# Changing an antibody Fv against a topoisomerase III

The target is DNA topoisomerase III (bacteria and conjugative plasmid) from Bacillota, possibly a single domain of it.

Target sequence: MFQTERVVIGKCPRCGESVYEGKKNYYCGNRACQFVMWKNDRFFEERGKAFTPKIAAALLKDGKAKVKGLRSMKTGKTYDGTVLLADTGGKYVNYRVEQRGKN

Starting Fv, numbered sequentially along each chain: VH: DVQLVESGGGLVQPGGSRKLSCAASGFTSNIPAIHWVRQAPEMGLEWVAYIYLKGRFSYYGDTVKGRFTISRDNPKNTLFLQMTSLRSEDTAMYYCARFGIEDGLPTDAMAYWGQGTSVTVSS VL: NIMLTQSPSSLAVSAGERVTMSCKSTQSLLYSKDGKNYLAWYQQKPGQSPKLLIYWASTRASGVPDRFTGSGSGTDFTLTINSVQPEDLAVYYCHQSFYGNTFGGGTKLEIK

Predicted structure:
Amino acid sequence: MFQTERVVIGKCPRCGESVYEGKKNYYCGNRACQFVMWKNDRFFEERGKAFTPKIAAALLKDGKAKVKGLRSMKTGKTYDGTVLLADTGGKYVNYRVEQRGKN
Amino acid sequence: DVQLVESGGGLVQPGGSRKLSCAASGFTSNIPAIHWVRQAPEMGLEWVAYIYLKGRFSYYGDTVKGRFTISRDNPKNTLFLQMTSLRSEDTAMYYCARFGIEDGLPTDAMAYWGQGTSVTVSS
Amino acid sequence: NIMLTQSPSSLAVSAGERVTMSCKSTQSLLYSKDGKNYLAWYQQKPGQSPKLLIYWASTRASGVPDRFTGSGSGTDFTLTINSVQPEDLAVYYCHQSFYGNTFGGGTKLEIK
């Protein structure tokens, strides 16, 4: 009865096709594209943050997501920051925290 | 049958601007991405920028970030590299290049290269 | 960012000799999910565009002579040319495509 089709969470930043939520990842349905974001990516795990569909959807929509409660890898203290999608054309999709400018 | 053709190079003064084109042909609908790579005279290769033809975001190397903008005209299968605030160290041959595909999967290696277009930044 | 260090920066050999050259990465290029190393080798002859020789560290691109062999894994990679030919005069570049895109500084091969 509630057999669901794949859950779409956004559009692929590489090819514009649908990105689906899988069991372990968020993946592009275009096989030739191979874009994937892993739920257990070290970037989020090291910062004490679950890589939720809400964060993934914001990254897909805006290339960035505001995230509360990140853990500093250097100090261990928590902070709020903007996570950027750092997809620089390599096989591995990376992330970084936006550096605050002189504002 | 894949072909990449760069154009738009030439002589430009420091602080000036130049827009390069990369015309692509022979592609299927599943083209991975097109990259810009440059080579200063007597120097090595430097990755500059990339965008997927249907992609939503573009990405840049650190040496050009904030000065160069990649864009596209998908009906014409053409990519552009808009260069501003040009410096003498931007003098180079500018190539566009594309990843190969093997068994329907990207190889993540640049199997196709254009012949390049030369940009000279000189007073 | 990942850095690729190629060595030697140049070398000269006689035709028919075996040549090896090195590419070292500051981070592993092995993707555990597929077991592939995202390291490629390119040949650039004088006045020409680069030409792909090797991808995935050891897979020869179509039309590349079998005297060109890529090897290595992780951070250390080697390009070998068995029985160098006069037409192999070129600069050879390694390129990583795992964490973005980076080229090595090149190895210039001359034929005595």

All structures and binding effects here are predicted by computation, not measured in a laboratory.

## Mutant 1

What do heavy-chain R56K and G104V do alongside light-chain K33R and F98K? R56 contacts target K61, G104 grazes target R31 and A32, K33 rests on target W38, and F98 on target K91 and Y92.

Prediction: The mutant binds more weakly, so the starting design remains the reference. R33 adds hydrogen bonds to target N40 and Y92, but K56 loses its packing and K98 loses target K91. Those losses may outweigh the gain.

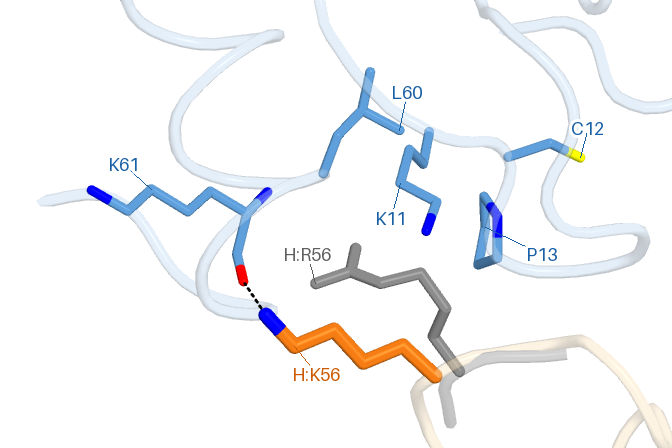
Heavy-chain R56K near target K61, with the old side chain gray, the new one orange and target residues blue. These views use one predicted model apiece and draw its polar contacts as dashes; the description keeps to bonds found in a majority of the models.

## Mutant 2

How do light-chain K33W, F98Y and G100D fare? K33 lies against target W38, F98 against target K91 and Y92, and G100's backbone hydrogen-bonds to target T88.

Prediction: They greatly destabilize the complex. No reliable pose emerges, so contacts cannot explain why, though a charged side chain may fit poorly in place of glycine.

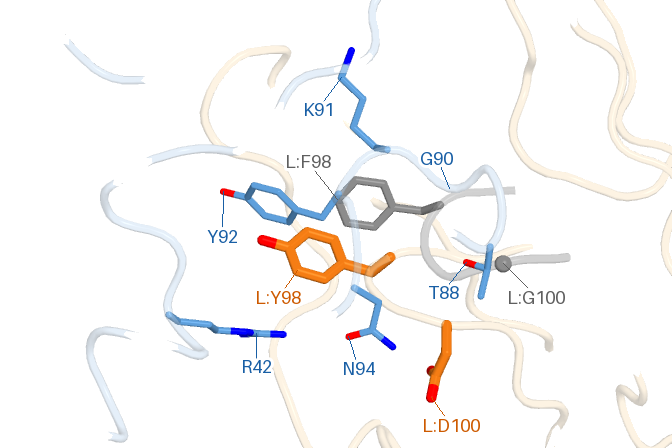
Light-chain F98Y and G100D beside target T88, K91 and Y92.

## Mutant 3

What follows from heavy-chain I31T and L105I? I31 has no consistent contact, while L105 leans on target Q34.

Prediction: Binding tightens, and this becomes the reference. T31 grazes target A32, I105 reaches target R31 as well as Q34, and heavy-chain F57 gains a backbone bond to target P13. Isoleucine's different branching may fit this loop better, but neither change is tested alone.

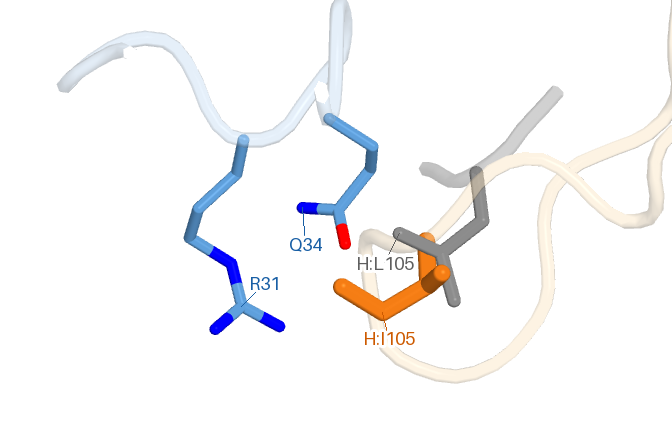
Heavy-chain L105I with target R31 and Q34.

## Mutant 4

What about heavy-chain G104A with light-chain Y31F? G104 brushes target R31, and Y31 hydrogen-bonds to target W38 while packing against K91.

Prediction: This pair binds far more weakly. Without a dependable pose the cause is uncertain. Phenylalanine lacks the hydroxyl that probably bonds to W38, and alanine may restrict the heavy-chain loop.

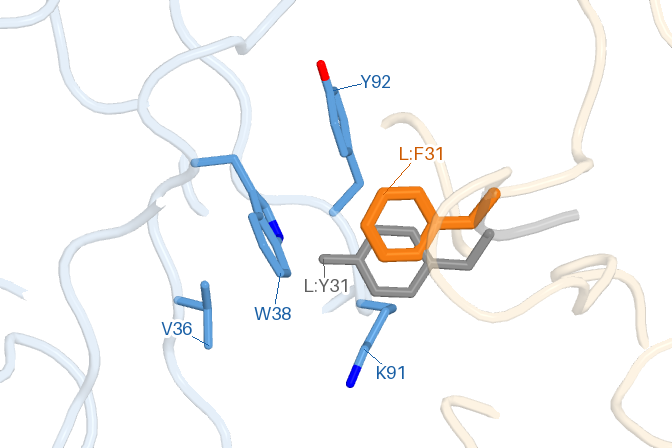
Light-chain Y31F among target W38, K91 and Y92.

## Mutant 5

How does the complex respond to light-chain D34S and F98Y? D34 lightly touches target K91, and F98 makes packing and backbone contacts with target K91 and Y92.

Prediction: It is strongly destabilized. Y98 adds a bond to Y92, but S34 loses contact and the pose shifts, taking heavy-chain Y52 off target C15 and C33. Removing a negative charge near K91 may contribute.

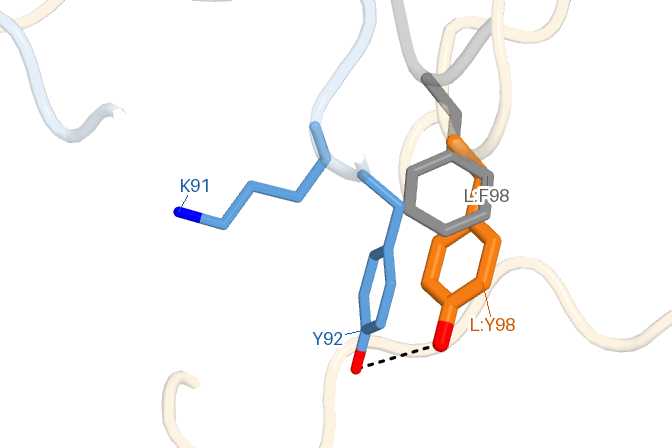
Light-chain F98Y next to target K91 and Y92.

## Mutant 6

What happens with heavy-chain G55E and R56N plus light-chain Y38K and S97R? G55 skims target R14 and C15, R56 now bonds to the backbone of target K11 and C12, and both Y38 and S97 contact target K91.

Prediction: Binding is much weaker. No trustworthy pose is available, but two new positive charges beside K91 could repel it.

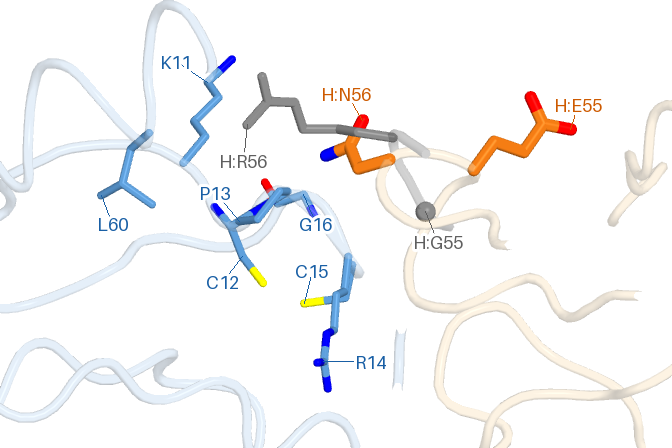
Heavy-chain R56N and G55E, overlaid on the reference pose, near target K11, C12, R14 and C15.

## Mutant 7

Where do heavy-chain T31V, K54N and P106I lead, together with light-chain Y31L? Heavy-chain T31 grazes target A32, K54 grazes target C15 and G16, and P106 sits on target A32 and Q34. Light-chain Y31 bonds to target W38.

Prediction: The combination destabilizes the complex. I106 keeps proline's contacts, but L31 cannot make the W38 bond and the pose moves. Both mutants replacing this tyrosine fare badly, suggesting that its hydroxyl matters.

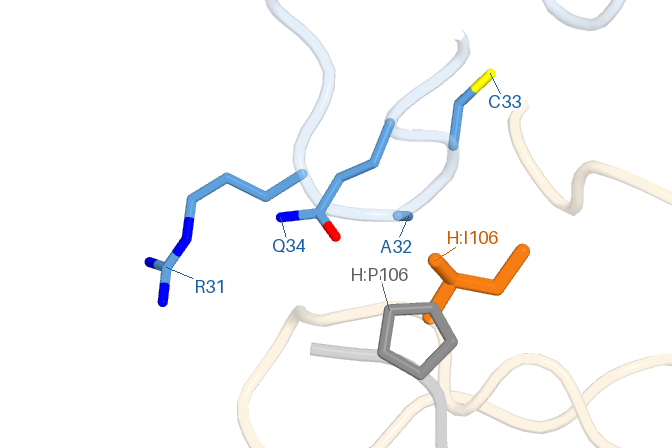
Heavy-chain P106I beside target A32 and Q34.

## Mutant 8

What is the effect of light-chain K33Y, F98Y and N101Y? K33 contacts target W38 and N40, F98 meets target K91 and Y92, and N101 only brushes target G89.

Prediction: The mutant binds more tightly and takes over as the reference. Y33 keeps both contacts, while Y101 bonds to the G89 backbone and covers G89 and G90. Glycines leave their backbone exposed, which probably suits a flat ring. F98Y evidently can be tolerated, despite mutants 2 and 5.

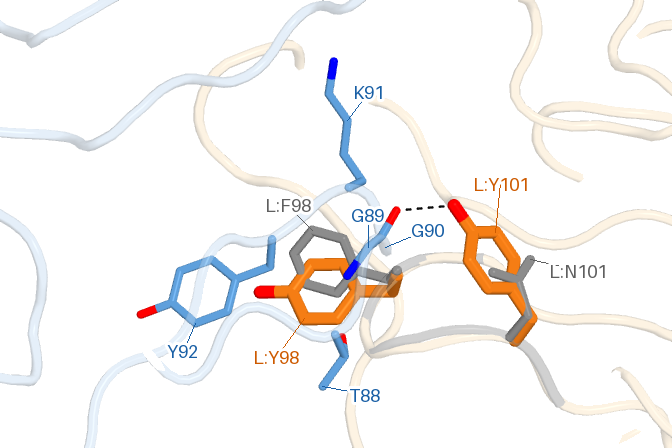
Light-chain F98Y and N101Y along target G89, G90, K91 and Y92.

## Mutant 9

How does heavy-chain D108H combine with light-chain Y33K, Y38D and S97E? Y33 contacts target W38 and N40. The other three all meet target K91, D108 only faintly.

Prediction: The complex loses a great deal of stability. No pose is reliable enough to show why, but surrounding K91 with new acids is evidently no sure remedy for losing the Y38 ring.

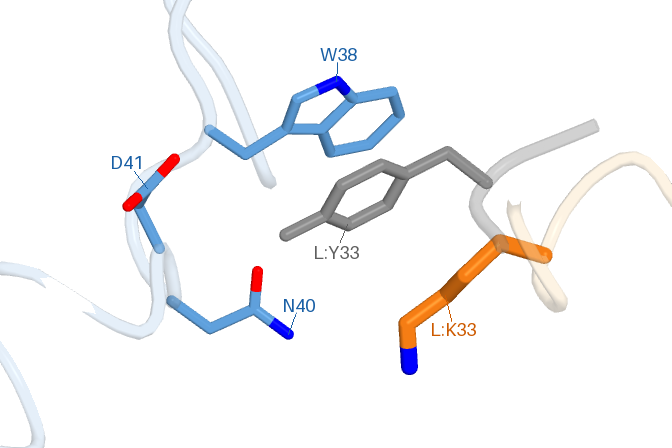
Light-chain Y33K, overlaid on the reference pose, near target W38 and N40.

## Mutant 10

What comes of removing two hydroxyls with light-chain Y33F and Y98F? Y33 packs against target W38 and bonds to N40, while Y98 contacts target K91 and Y92.

Prediction: Binding weakens. F98 preserves every contact, whereas F33 loses the N40 bond, making that the likelier cause.

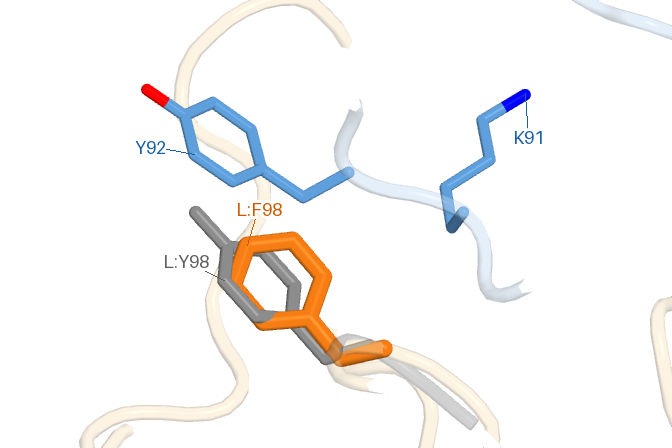
Light-chain Y98F with target K91 and Y92.

## Mutant 11

How do heavy-chain P106D and light-chain Y33S and Y99D perform? P106 rests on target A32 and Q34, Y33 contacts target W38 and N40, and Y99 lies against target T88 and N94.

Prediction: They sharply destabilize the complex. D106 gains a backbone bond to Q34 and D99 bonds to N94, but packing at Q34 and T88 disappears, as does the N40 bond. The new polar contacts apparently do not repay these losses.

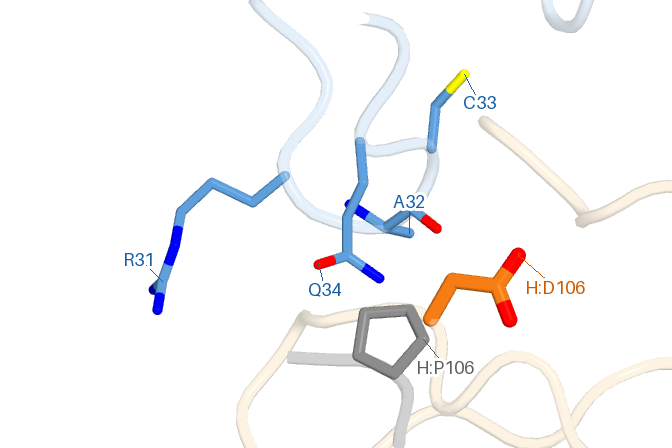
Heavy-chain P106D near target A32 and Q34.

## Mutant 12

What results from heavy-chain I101L, P106L and A109G with light-chain Y99N? I101 and A109 have no lasting contacts, P106 touches target A32 and Q34, and Y99 touches target T88 and N94.

Prediction: These changes stabilize the complex, giving a new reference. Both leucines pack against A32, and L106 adds target C33 and a backbone bond to target R31, plausibly using the amide hydrogen that proline lacks. N99 bonds to both T88 and N94, while G109 remains out of contact. Credit cannot be divided among the four.

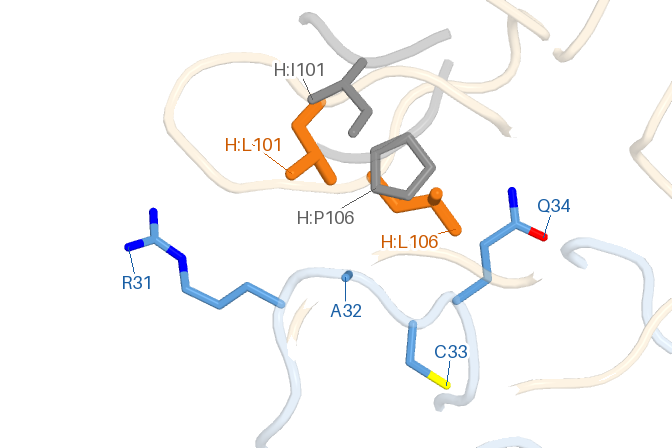
Heavy-chain P106L and I101L around target R31, A32 and C33.

## Mutant 13

What do heavy-chain Y52E, Y59S and L106F do with light-chain S97R? Y52 covers target R14, C15 and C33, and Y59 spans target R14 and D87 to G89. L106 holds target R31 to C33, and S97 bonds to the backbone of target K91.

Prediction: The mutant binds far more weakly. E52 and S59 hardly reach the target, F106 loses the R31 bond, and R97 sits near the like charge of R14. Lost aromatic packing and repulsion probably both contribute.

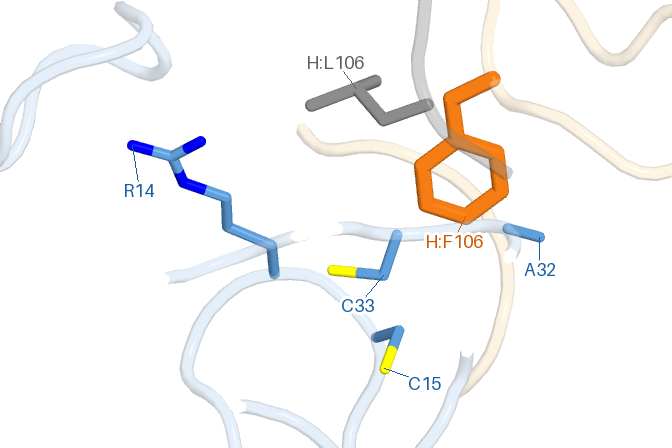
Heavy-chain L106F, with the old binder overlaid on the new pose, near target A32 and C33.

## Mutant 14

How about heavy-chain G55S, L101G and I105S? G55 skims target R14 to G16, L101 packs against target A32, and I105 against target R31.

Prediction: The complex is less stable. S55 gains contacts with R14 and C15, but G101 and S105 lose theirs, and the heavy-chain D103 and L106 bonds to R31 vanish. The larger nonpolar side chains may hold this loop in place.

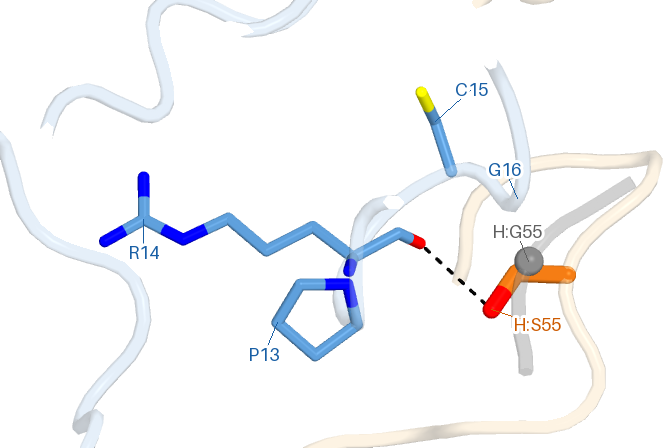
Heavy-chain G55S beside target R14 and C15.

## Mutant 15

What follows from light-chain Y98N and Y101R? Y98 contacts target K91 and Y92, while Y101 covers target G89 and G90.

Prediction: The pair weakens binding. N98 keeps the same contacts, and R101 retains the G89 bond and adds one to target Q34. Packing on the glycines is lost, as is heavy-chain D103's bond to target R31, though the contacts do not single out a cause.

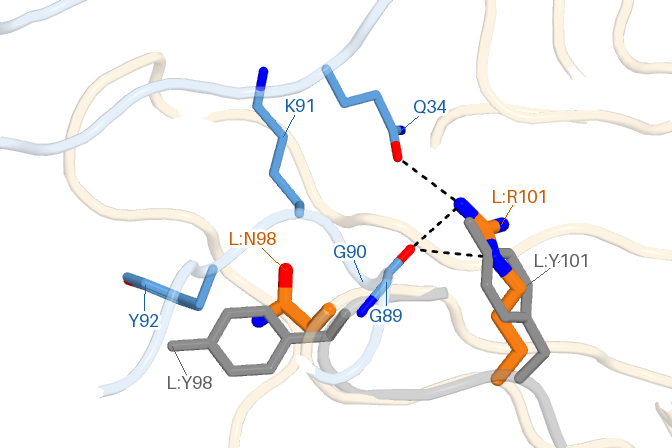
Light-chain Y98N and Y101R with target Q34, G89, K91 and Y92.

## Mutant 16

What happens with heavy-chain T31Y and F57H plus light-chain Y98F and Y101Q? T31 grazes target A32, F57 contacts target P13, Y98 meets target K91 and Y92, and Y101 covers target G89 and G90.

Prediction: Binding is essentially unchanged, and the reference stands. Y31 makes only glancing contact. H57, F98 and Q101 all keep their bonds to the target backbone, suggesting that the packing lost at 57 and 101 is dispensable here.

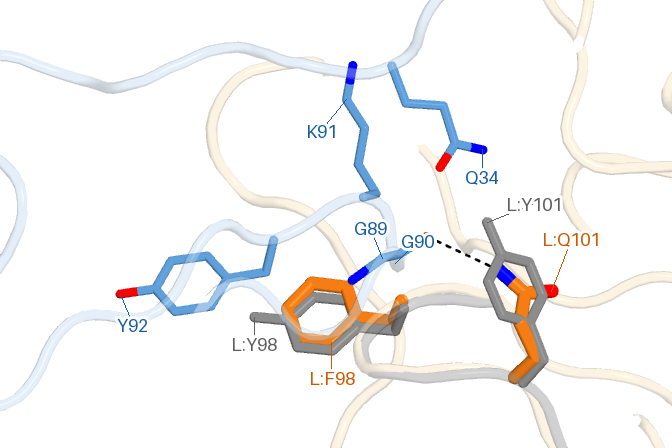
Light-chain Y98F and Y101Q near target G89, G90, K91 and Y92.

## What the predictions favor

The best design is mutant 12, predicted to bind far more tightly than the start. It carries heavy-chain I31T, I101L, L105I, P106L and A109G, and light-chain K33Y, F98Y, Y99N and N101Y.

Final sequence: VH: DVQLVESGGGLVQPGGSRKLSCAASGFTSNTPAIHWVRQAPEMGLEWVAYIYLKGRFSYYGDTVKGRFTISRDNPKNTLFLQMTSLRSEDTAMYYCARFGLEDGILTDGMAYWGQGTSVTVSS VL: NIMLTQSPSSLAVSAGERVTMSCKSTQSLLYSYDGKNYLAWYQQKPGQSPKLLIYWASTRASGVPDRFTGSGSGTDFTLTINSVQPEDLAVYYCHQSYNGYTFGGGTKLEIK

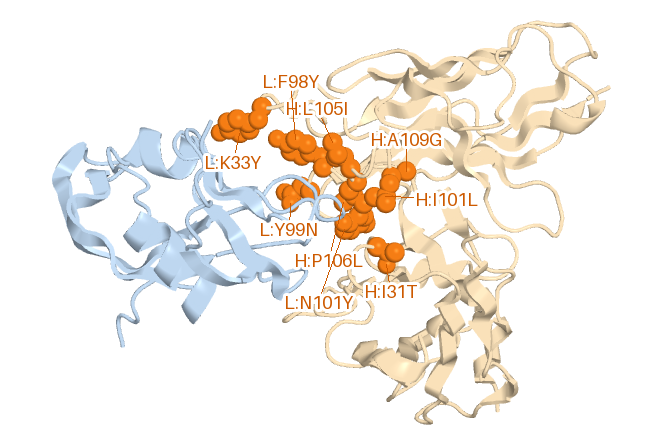
The whole final complex, with the target pale blue, the binder pale orange and side chains that differ from the start as orange spheres.

On the heavy chain, the predictions favor aliphatic side chains at 101, 105 and 106 against target R31 to C33. They retain tyrosines at 50, 52 and 59 across target R14, C15, C33 and D87 to G89, with R56 and F57 beside target P13.

On the light chain, they favor tyrosines at 31 and 33, combining packing with hydrogen bonds to target W38 and N40, and Y38 against target K91. Positions 97 to 101 follow target T88 to Y92, largely through backbone bonds. An aromatic ring suits 98, asparagine suits 99, and tyrosine or possibly glutamine suits 101.

They disfavor shrinking the heavy-chain packing residues, removing the hydroxyls at light-chain 31 and 33, and placing charges at light-chain 38, 97 or 100. Because every mutant combines changes, each preference remains an inference.